Target, translation initiation factor IF-3 from an uncultured Oscillibacter species: MNYGKFRFEQSKREKEARKNQHVVEIKEIRMSPGIDIGDFNTKLKNAQKFIAEGNRVKVSVRFRGREMAHTDIGRTLLKRFAEQCAETAALDKDAKLEGRMMSIFLSPKTGK

Starting antibody Fv: VH: QVQLQQSGPELVRPGASVKMSCKASGYISDDAVFHWVKQRPGQALEWIGMIRLLSGSTTLNQKFRGKATLNVDKSSNTAYMQLSSLTSEDSAVYYCARPMVLSDYWGQGTTLTVSS VL: DIQMTQSPASLSASVGETVTITCRASENIKTQLTWYQQKQGKSPQLLVYNANDLDEGVPSRFSGSGSGTQFSLKINSLQPEDFGGYFCQHYEGNRATFGGGTKLEVK

This is the structural model for those sequences.
């Protein structure tokens, strides 16, 4: 998916959320590439809470200096994060690097 | 790419204190967390606590409060653990570790022998 | 505080046998469970993360399973290099807890 198509689809989803009479907020969770397992699990718990409250979650990995040589680490980390939220959240956008931030978006799964 | 090098074995008398070190080599992020783990011969691993490299903030297993003190030196990427009021129950191998999501690094262990 | 109860404490088996080691958490920990292998005189090494995902390079004869409070590590067709110590760990936030360990010995 190119960036232009991504922006168009994101804008469309935001408009549809407003038409459904609920304010859908985007909560942000940030990590480093070398995140400790305990911190990762805490951030997962927070993301799952935000999803249960009906919010979308932007999950980001921030790279510093020499870490920019290893951005594939960020893709792996975000993939694991999304997989561990998969029971309650759908992955809206694949990981995309913009500057020093690689991000994905998770949305609540629409049920019955 | 992170290697944890622990200080060498220690032979000490009961009642003394000992300080051991764990040095990380290579690149390490400012938000790094060092963990300390005790293992007596043939026994299970016991989590002692953790310390954050940048802030020096610590969390200890309650069993080790008053026994263990954790410190860190940001400039040398080194974590320290001091054990006080040593008894034979403190004789063990002590590990430091960095349990990261994508990497799990353990030091080689420091053997402490408390002997009269 | 979460407690991890691991069983059995020791286990004797022959090369080629299949063995299962279990961990029980005192409360729901979802899939936040790690399995470590520790050979005699060595540091622990990661085997399974997130309850059922093998670490890179771990042979497929190892498998982890479970969620919530009940977890298992299964080793199919034991090899000579598989004898040693095994333990589970839960780690979230600022607290980690190890299981009591299992010593796997050759019969």
């Amino acid at each position: 998916m190119n960036y232009g198509k991504f922006r168009f689809e994101q804008s469309k989803r935001e408009k549809e959320a407003r038409k459904n009479q609920h304010v859908v907020e985007i909560k942000e969770i940030r990590m480093s590439p070398g995140i400790d397992i305990g911190d990762f699990n805490t951030k997962l718990k927070n993301a799952q809470k935000f999803i249960a409250e009906g919010n979308r979650v932007k999950v980001s990995v921030r790279f510093r200096g020499r870490e920019m040589a290893h951005t594939d680490i960020g893709r792996t980390l975000l993939k694991r994060f999304a997989e561990q939220c998969a029971e309650t959240a759908a992955l809206d956008k694949d990981a995309k690097l913009e500057g020093r931030m690689m991000s994905i978006f998770l949305s609540p799964k629409t049920g019955k | 790419q992170v290697q944890l090098q622990q200080s060498g074995p220690e032979l000490v008398r009961p009642g003394a204190s000992v300080k051991m070190s764990c040095k990380a080599s290579g690149y390490i992020s400012d938000d790094a967390v060092f963990h300390w783990v005790k293992q007596r011969p043939g026994q299970a691993l016991e989590w002692i606590g953790m310390i954050r490299l940048l802030s020096g903030s610590t969390t200890l297993n309650q069993k080790f409060r008053g026994k263990a003190t954790l410190n860190v030196d940001k400039s040398s990427n080194t974590a320290y653990m001091q054990l006080s009021s040593l008894t034979s129950e403190d004789s063990a191998v002590y590990y430091c570790a960095r349990p990261m999501v994508l990497s799990d690094y353990w030091g080689q262990g420091t053997t402490l022998t408390v002997s009269s | 505080d979460i407690q991890m109860t691991q069983s059995p404490a020791s286990l004797s088996a022959s090369v080629g046998e299949t063995v299962t080691i279990t961990c029980r958490a005192s409360e729901n920990i979802k899939t936040q469970l790690t399995w470590y292998q520790q050979k005699q005189g060595k540091s622990p090494q990661l085997l399974v993360y997130n309850a059922n995902d093998l670490d890179e390079g771990v042979p497929s004869r190892f498998s982890g399973s479970g969620s919530g409070t009940q977890f298992s590590l299964k080793i199919n067709s034991l090899q000579p290099e598989d004898f040693g110590g095994y333990f589970c760990q839960h780690y979230e936030g600022n607290r980690a807890t190890f299981g009591g360990g299992t010593k796997l010995e050759v019969k």

Antibody residues carry the prefix HC (heavy chain) or LC (light chain) and are numbered sequentially along each chain. Residues without a prefix belong to the target.

The site centres on a target loop, Ser32 to Asp36, and the helix that follows it, Ile37 to Gln48. A second helical stretch supplies Ile73, Thr76, Leu77, Arg80 and Gln84, while Arg64 and Glu67 lie at the edge. HC CDR3 reaches the nonpolar side chains of the two helices, LC CDR3 lies along the start of the first, and HC CDR1 meets the loop and the edge.

All structures and binding effects described here come from computation, and none has been measured in a laboratory. Each design is built on, and compared with, the best one so far, called the template.

## Design 1

The mutation is leucine in place of HC Val101. The valine rests against Ile35, Ile37, Phe40 and Leu77, and its backbone hydrogen-bonds to the Ile35 backbone and to Arg80.

Predicted affinity falls sharply, and the template stays. Leucine keeps the backbone bond to Ile35 but loses its side-chain contact there, and it leans on Arg80 without the hydrogen bond. The pocket probably suits a compact residue, with leucine reaching too far to sit well.

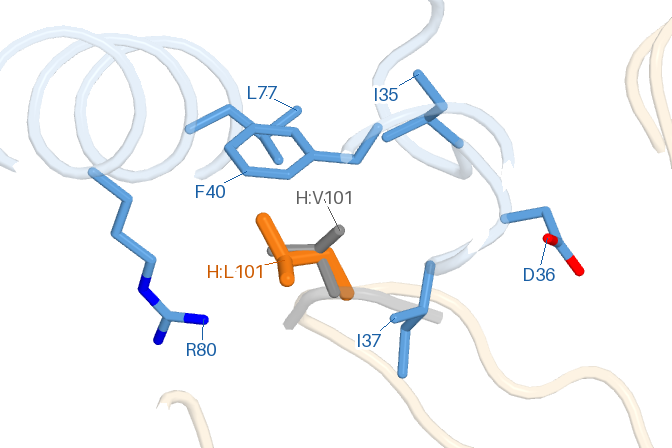
Leucine in place of HC Val101 near Ile35, Ile37, Phe40, Leu77 and Arg80, with the old side chain gray, the new one orange and target residues blue. In every panel, a dashed line is a polar contact in that particular model; the discussion ignores those that don't recur across predictions.

## Design 2

Arginine goes in place of HC Leu102, which lies across Ile73, Thr76, Leu77 and Arg80.

This design is expected to be a weaker binder and is set aside. Of those partners, arginine keeps only Thr76. Next door, HC Val101 loses its hold on Ile35, although HC Arg98 gains a hydrogen bond to the Gly34 backbone. A positive charge is likely a poor match for a largely nonpolar patch bordered by Arg80.

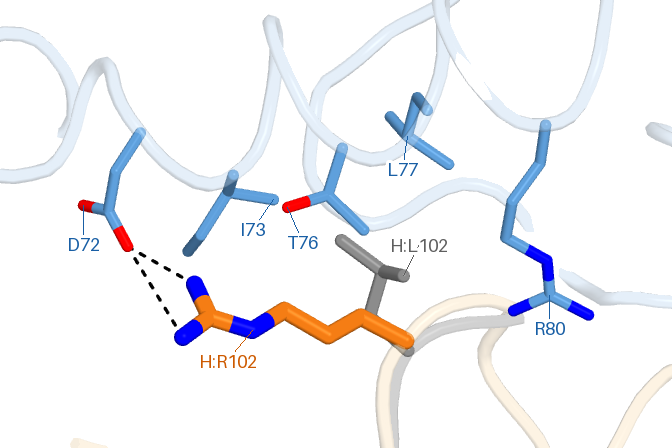
Arginine in place of HC Leu102, with Ile73, Thr76, Leu77 and Arg80.

## Design 3

Here serine is in place of LC Gln32, whose side chain rests on Asn41.

Predicted affinity holds about level, so the glutamine stays. Serine only grazes Asn41, while LC Glu92 picks up a salt bridge to Lys45. Either the glutamine contributes little or the new bridge makes up for it.

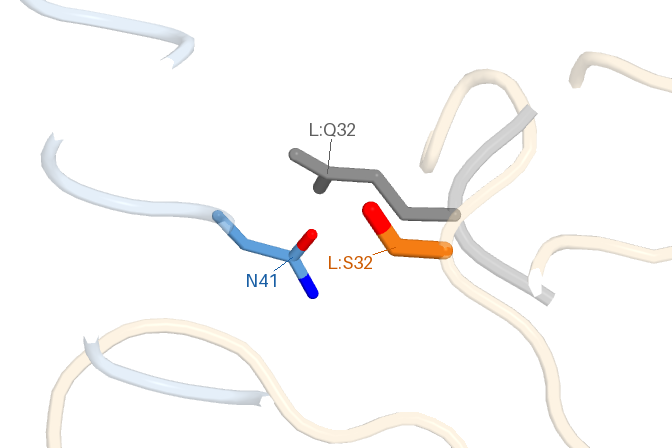
Serine in place of LC Gln32, beside Asn41.

## Design 4

This design has serine in place of HC Val33, leucine in place of HC Pro99, valine in place of HC Leu102 and leucine in place of LC Tyr91. HC Val33 touches Asp36, HC Pro99 bonds backbone to backbone with Ile37, and HC Leu102 covers the Ile73 to Arg80 patch. LC Tyr91 hydrogen-bonds to Asp36, lies against Asp36, Ile37 and Gly38, and bonds to Asn41 through its backbone.

The result is expected to be a much weaker binder and is dropped. HC Ser33 hardly reaches Asp36, LC Leu91 leaves it altogether, HC Val102 falls short of Arg80, and HC Met100 slips off Ile35. HC Leu99 keeps the backbone bond. Thinner packing at several points may explain the loss, but this design alone cannot assign it to one mutation.

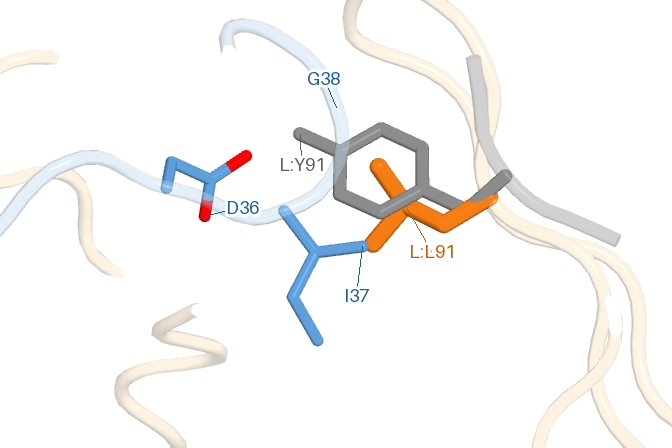
Leucine in place of LC Tyr91, with Asp36, Ile37 and Gly38.

## Design 5

Leucine in place of LC Tyr91 now comes alone, replacing the ring that lies along Asp36, Ile37 and Gly38 and hydrogen-bonds to Asp36.

Predicted affinity rises, and this becomes the template. Leucine gives up Asp36 but keeps Ile37, Gly38 and the backbone bond to Asn41. No contact is gained, so the reason is uncertain. A smaller aliphatic side chain may fit more easily against the start of the helix, and Asp36 still has HC His35 as a partner. The loss in design 4 now points to its HC mutations.

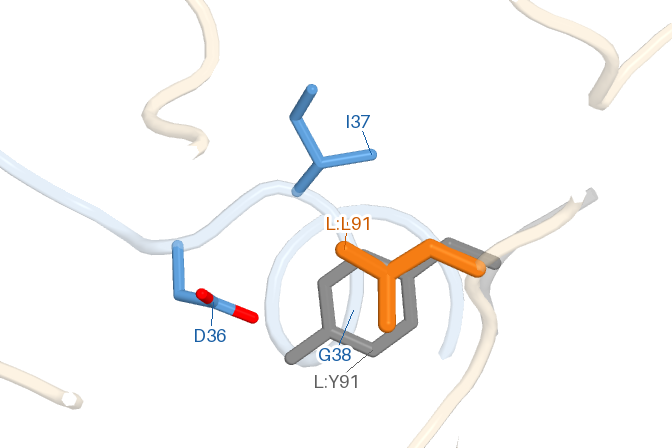
Leucine as the sole mutation in place of LC Tyr91, next to Asp36, Ile37 and Gly38.

## Design 6

The mutation is leucine in place of HC Met100, which lies over Gly34 and Ile35.

A weaker binder is expected, so methionine stays. Leucine touches Gly34 but misses Ile35, and a new salt bridge from LC Glu92 to Lys45 does not make up the difference. In this template, the flexible, unbranched methionine seems better able to follow the target loop.

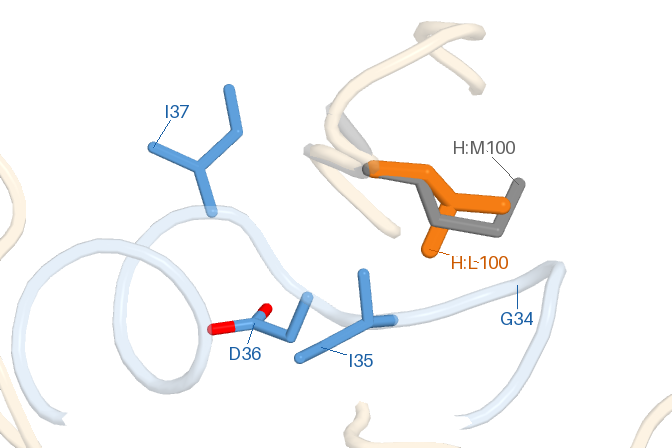
Leucine in place of HC Met100, along Gly34, Ile35, Asp36 and Ile37.

## Design 7

Phenylalanine goes in place of LC Asp53, a CDR2 residue with no lasting target contact.

There is no real change in predicted affinity, and the template stands. The ring settles against Arg80, Glu83 and Gln84. LC Thr31 and LC Asn50 gain hydrogen bonds to Gln84 and Asn41 respectively, and LC Thr34 meets Ile37, but HC Val101 loses its backbone bond to Arg80. Added contact on this polar rim may be worth little, or may be offset by that loss.

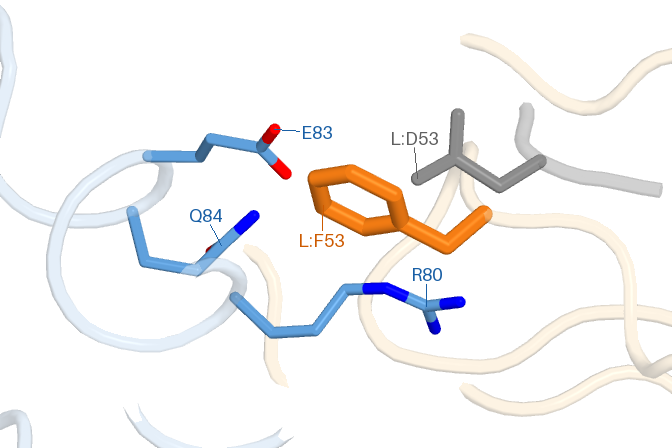
Phenylalanine in place of LC Asp53, facing Arg80, Glu83 and Gln84.

## Design 8

The mutations are tyrosine in place of HC Pro99, tryptophan in place of LC Tyr49, threonine in place of LC Glu92 and histidine in place of LC Gly93. HC Pro99 bonds to the Ile37 backbone, LC Tyr49 both touches and hydrogen-bonds to Arg80, and LC Glu92 rests on Asn41. The backbone of LC Gly93 bonds to Gly38 and Thr42.

Predicted affinity falls steeply, and none of these is kept. HC Tyr99 retains its backbone bond, but LC Trp49 touches Arg80 without bonding to it. LC Thr92 and LC His93 only skim the helix, LC Leu91 loses its bond to Asn41, and HC Met100 and HC Val101 no longer rest on Ile35. Glycine plausibly lets LC CDR3 approach more closely than histidine can, though its share of the loss is not isolated.

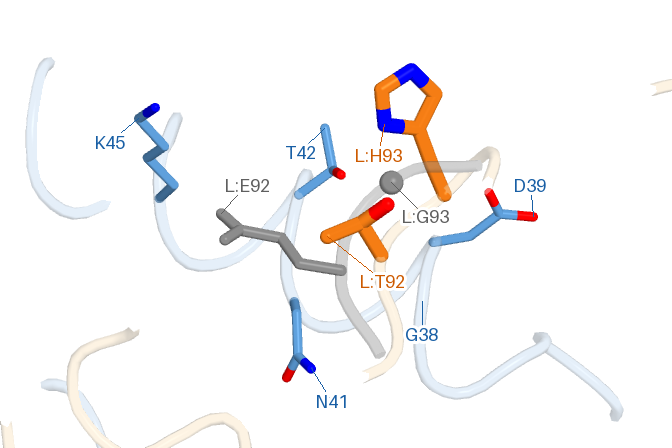
Histidine in place of LC Gly93 and threonine in place of LC Glu92, with Gly38, Asp39, Asn41, Thr42 and Lys45.

## Design 9

This one has alanine in place of both HC Ser29 and HC Val33, glutamine in place of HC Leu102 and threonine in place of LC Lys30. HC Ser29 brushes Ser32 and Glu67, and LC Lys30 brushes Gln48. HC Val33 sits against Asp36, and HC Leu102 spans Ile73, Thr76, Leu77 and Arg80.

It is expected to be a far weaker binder, leaving the template as it is. HC Ala29 finds Gly34, but HC Gln102 keeps only Ile73 and LC Thr30 has no steady partner. HC Ala33 scarcely meets Asp36, which also loses its bond to HC His35. As in design 4, shrinking HC Val33 and replacing HC Leu102 accompany a large loss, suggesting that at least one of these nonpolar contacts matters.

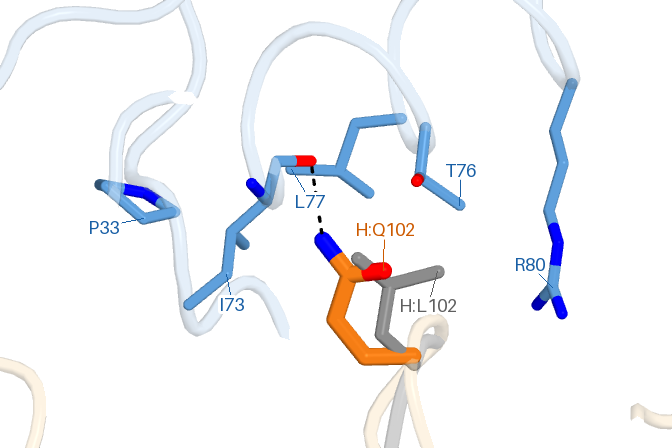
Glutamine in place of HC Leu102, with Pro33, Ile73, Thr76, Leu77 and Arg80.

## Design 10

Leucine goes in place of HC Pro99, aspartate in place of HC Met100, proline in place of HC Val101 and valine in place of LC Leu91. The old HC residues make the backbone bonds to Ile35 and Ile37, cover Gly34 and fill the pocket by Phe40. LC Leu91 lies on Ile37 and Gly38.

Predicted affinity falls a long way, and the design is discarded. The modelled complex has no reliable arrangement, so its contacts cannot be read. One possibility is that HC Asp100 brings an unwelcome negative charge close to Asp36, but any of the mutations could contribute.

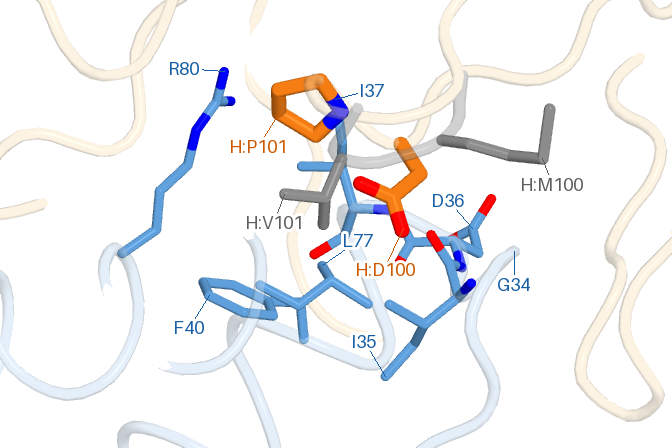
Proline in place of HC Val101 and aspartate in place of HC Met100, laid onto the template's pose near Gly34 to Ile37, Phe40, Leu77 and Arg80.

## Design 11

Here valine is in place of HC Tyr27, glutamine in place of HC Asp30, glycine in place of HC Pro99 and phenylalanine in place of LC Tyr49. The tyrosines touch and hydrogen-bond to Glu67 and Arg80 respectively. HC Asp30 forms a salt bridge with Arg64, and HC Pro99 bonds to the Ile37 backbone.

A much weaker binder is expected, and the template is unchanged. Again the model finds no dependable placement. Removing both hydroxyls and a charge may strip away polar anchors, while glycine may loosen HC CDR3, but these effects cannot be separated.

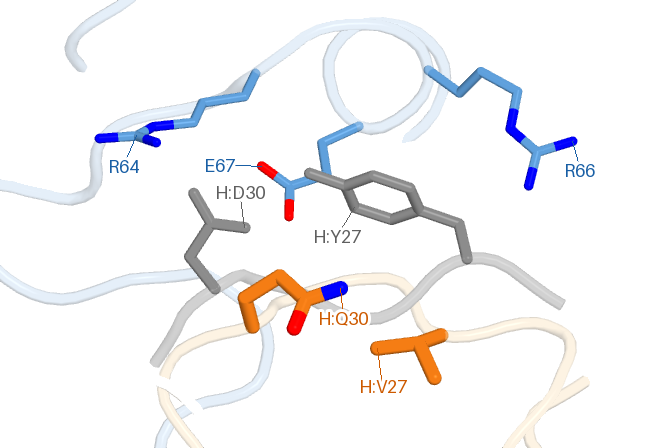
Valine in place of HC Tyr27 and glutamine in place of HC Asp30, laid onto the template's pose beside Arg64, Arg66 and Glu67.

## Design 12

The mutations are leucine in place of HC Pro99, proline in place of HC Val101, and phenylalanine in place of both LC Gln32 and LC Asp53. HC Pro99 bonds to the Ile37 backbone, and HC Val101 fills the pocket while bonding to Ile35 and Arg80. LC Gln32 touches Asn41, and LC Asp53 has no steady partner.

This design is expected to be a stronger binder, and it becomes the template with all four mutations. HC Pro101 contacts Ile35, Ile37, Phe40 and Leu77 and keeps the bond to Arg80. Lacking an amide hydrogen, it gives up the backbone bond to Ile35. HC Leu99 preserves the bond to Ile37. LC Phe32 spreads over Asn41, Leu44 and Lys45, whereas LC Phe53 merely grazes Glu83.

Elsewhere, HC Tyr27 reaches Arg66, HC Arg98 bonds to the Gly34 backbone and LC Lys30 meets Lys45, while HC Met100 leaves Ile35. A compact ring in the pocket and broader cover of the helix are plausible reasons for the gain, though neither is tested alone. HC Leu99 and HC Pro101 also appear in design 10, so that loss probably involves its other mutations or the different context.

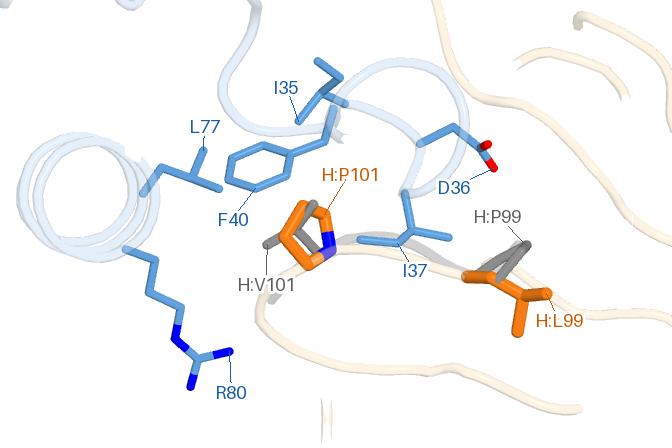
Proline in place of HC Val101 and leucine in place of HC Pro99, with Ile35, Asp36, Ile37, Phe40, Leu77 and Arg80.

## Design 13

Leucine goes in place of HC Met100, LC Lys30 and LC Phe32, with valine in place of LC Leu91. HC Met100 now touches just Gly34, and LC Lys30 touches Lys45. LC Phe32 covers Asn41, Leu44 and Lys45, and LC Leu91 lies on Ile37 and Gly38.

Predicted affinity stays about the same, and the template is retained. HC Leu100 skims the loop and LC Leu30 keeps Lys45. LC Leu32 loses Leu44, LC Val91 loses Gly38, and LC Glu92 lets go of Asn41 and Thr42. The contacts do not explain why these losses cost so little, though nonpolar side chains may preserve enough of the fit.

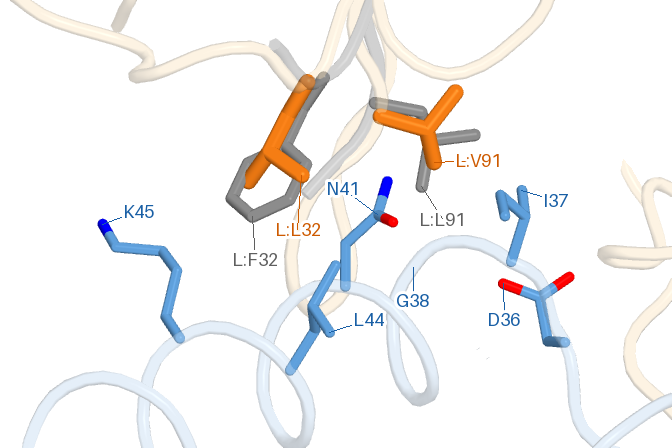
Valine in place of LC Leu91 and leucine in place of LC Phe32, with Asp36, Ile37, Gly38, Asn41, Leu44 and Lys45.

## Design 14

This design has lysine in place of HC Asp30, glutamate in place of HC Arg98, serine in place of LC Lys30 and leucine in place of LC Phe32. In the template, HC Asp30 only brushes Arg64 and HC Arg98 bonds to the Gly34 backbone. Both LC residues touch Lys45, with the ring also on Asn41 and Leu44.

Predicted affinity falls, so nothing is carried forward. HC Glu98 loses Gly34, HC Lys30 stays marginal, LC Ser30 just grazes Gln48 and LC Leu32 keeps only Asn41. HC Tyr27 leaves Arg66, and LC Glu92 again loses Asn41 and Thr42. Since design 13 tolerates LC Leu32, the charge reversals or the uncovering of Lys45 are likelier causes.

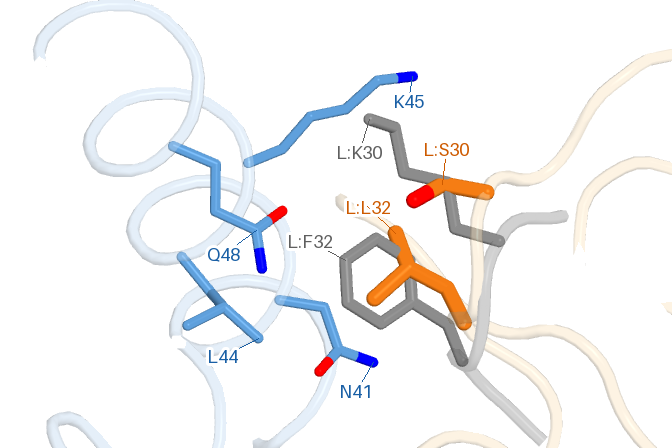
Leucine in place of LC Phe32 and serine in place of LC Lys30, near Asn41, Leu44, Lys45 and Gln48.

## Design 15

Leucine in place of HC Met100 is tried alone on the current template, where the methionine rests on Gly34.

The design is expected to bind about as well as the template, which stays. Leucine keeps the Gly34 contact. The same mutation lowers predicted affinity in design 6, where methionine also reaches Ile35. With that contact already gone, there is probably less to lose.

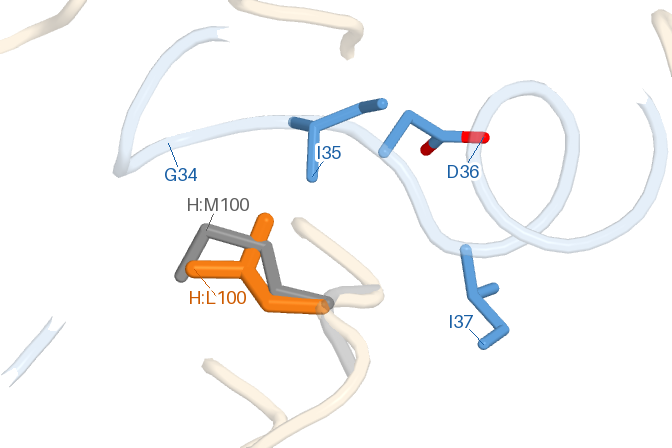
Leucine in place of HC Met100 in the later template, with Gly34, Ile35, Asp36 and Ile37.

## The final design and what the target wants

The best overall is design 12: VH: QVQLQQSGPELVRPGASVKMSCKASGYISDDAVFHWVKQRPGQALEWIGMIRLLSGSTTLNQKFRGKATLNVDKSSNTAYMQLSSLTSEDSAVYYCARLMPLSDYWGQGTTLTVSS VL: DIQMTQSPASLSASVGETVTITCRASENIKTFLTWYQQKQGKSPQLLVYNANFLDEGVPSRFSGSGSGTQFSLKINSLQPEDFGGYFCQHLEGNRATFGGGTKLEVK

It differs from the start at HC Leu99, HC Pro101, LC Phe32, LC Phe53 and LC Leu91. It is expected to be a much stronger binder than the starting antibody, and its interface is modelled with confidence.

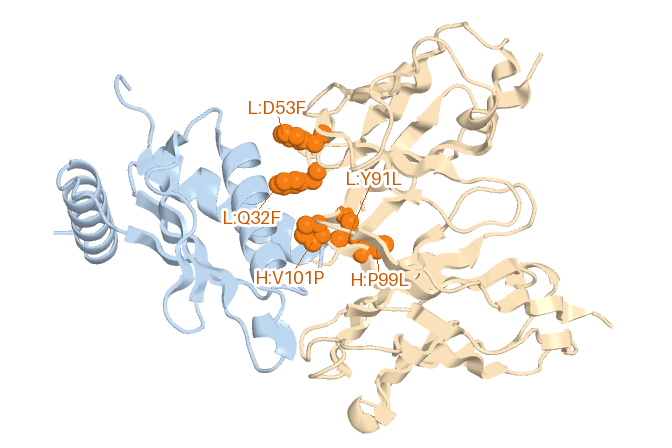
The whole final complex, with the target pale blue, the antibody pale orange and the side chains that differ from the start as orange spheres.

The predictions favor a closely fitted nonpolar centre. The pocket of Ile35, Ile37, Phe40 and Leu77 suits a compact residue at HC 101, either valine or, in the final combination, proline. The adjoining Ile73 to Arg80 patch does best with leucine at HC 102. Against Ile37 and Gly38, leucine at LC 91 is favored over tyrosine, even at the cost of a hydrogen bond. Methionine is the safer choice at HC 100.

Along Asn41, Leu44 and Lys45, the favored design has phenylalanine at LC 32, though leucine can serve in some combinations. Phenylalanine at LC 53 shows no benefit alone.

Around this centre, the favored design keeps backbone bonds from HC 99 to Ile37 and from LC Gly93 to Gly38 and Thr42. It also keeps HC Val33 and HC His35 at Asp36, HC Arg52 at Asp39, HC Arg98 at Gly34, HC Tyr27 at Glu67 and LC Tyr49 at Arg80, although none of these is tested singly.

The clearest things to avoid are leucine at HC 101 and arginine at HC 102. On weaker evidence from combined mutations, the predictions also disfavor shrinking HC Val33, putting acidic residues at HC 98 or HC 100, adding bulk at LC 93 and removing the tyrosine hydroxyls at the rim.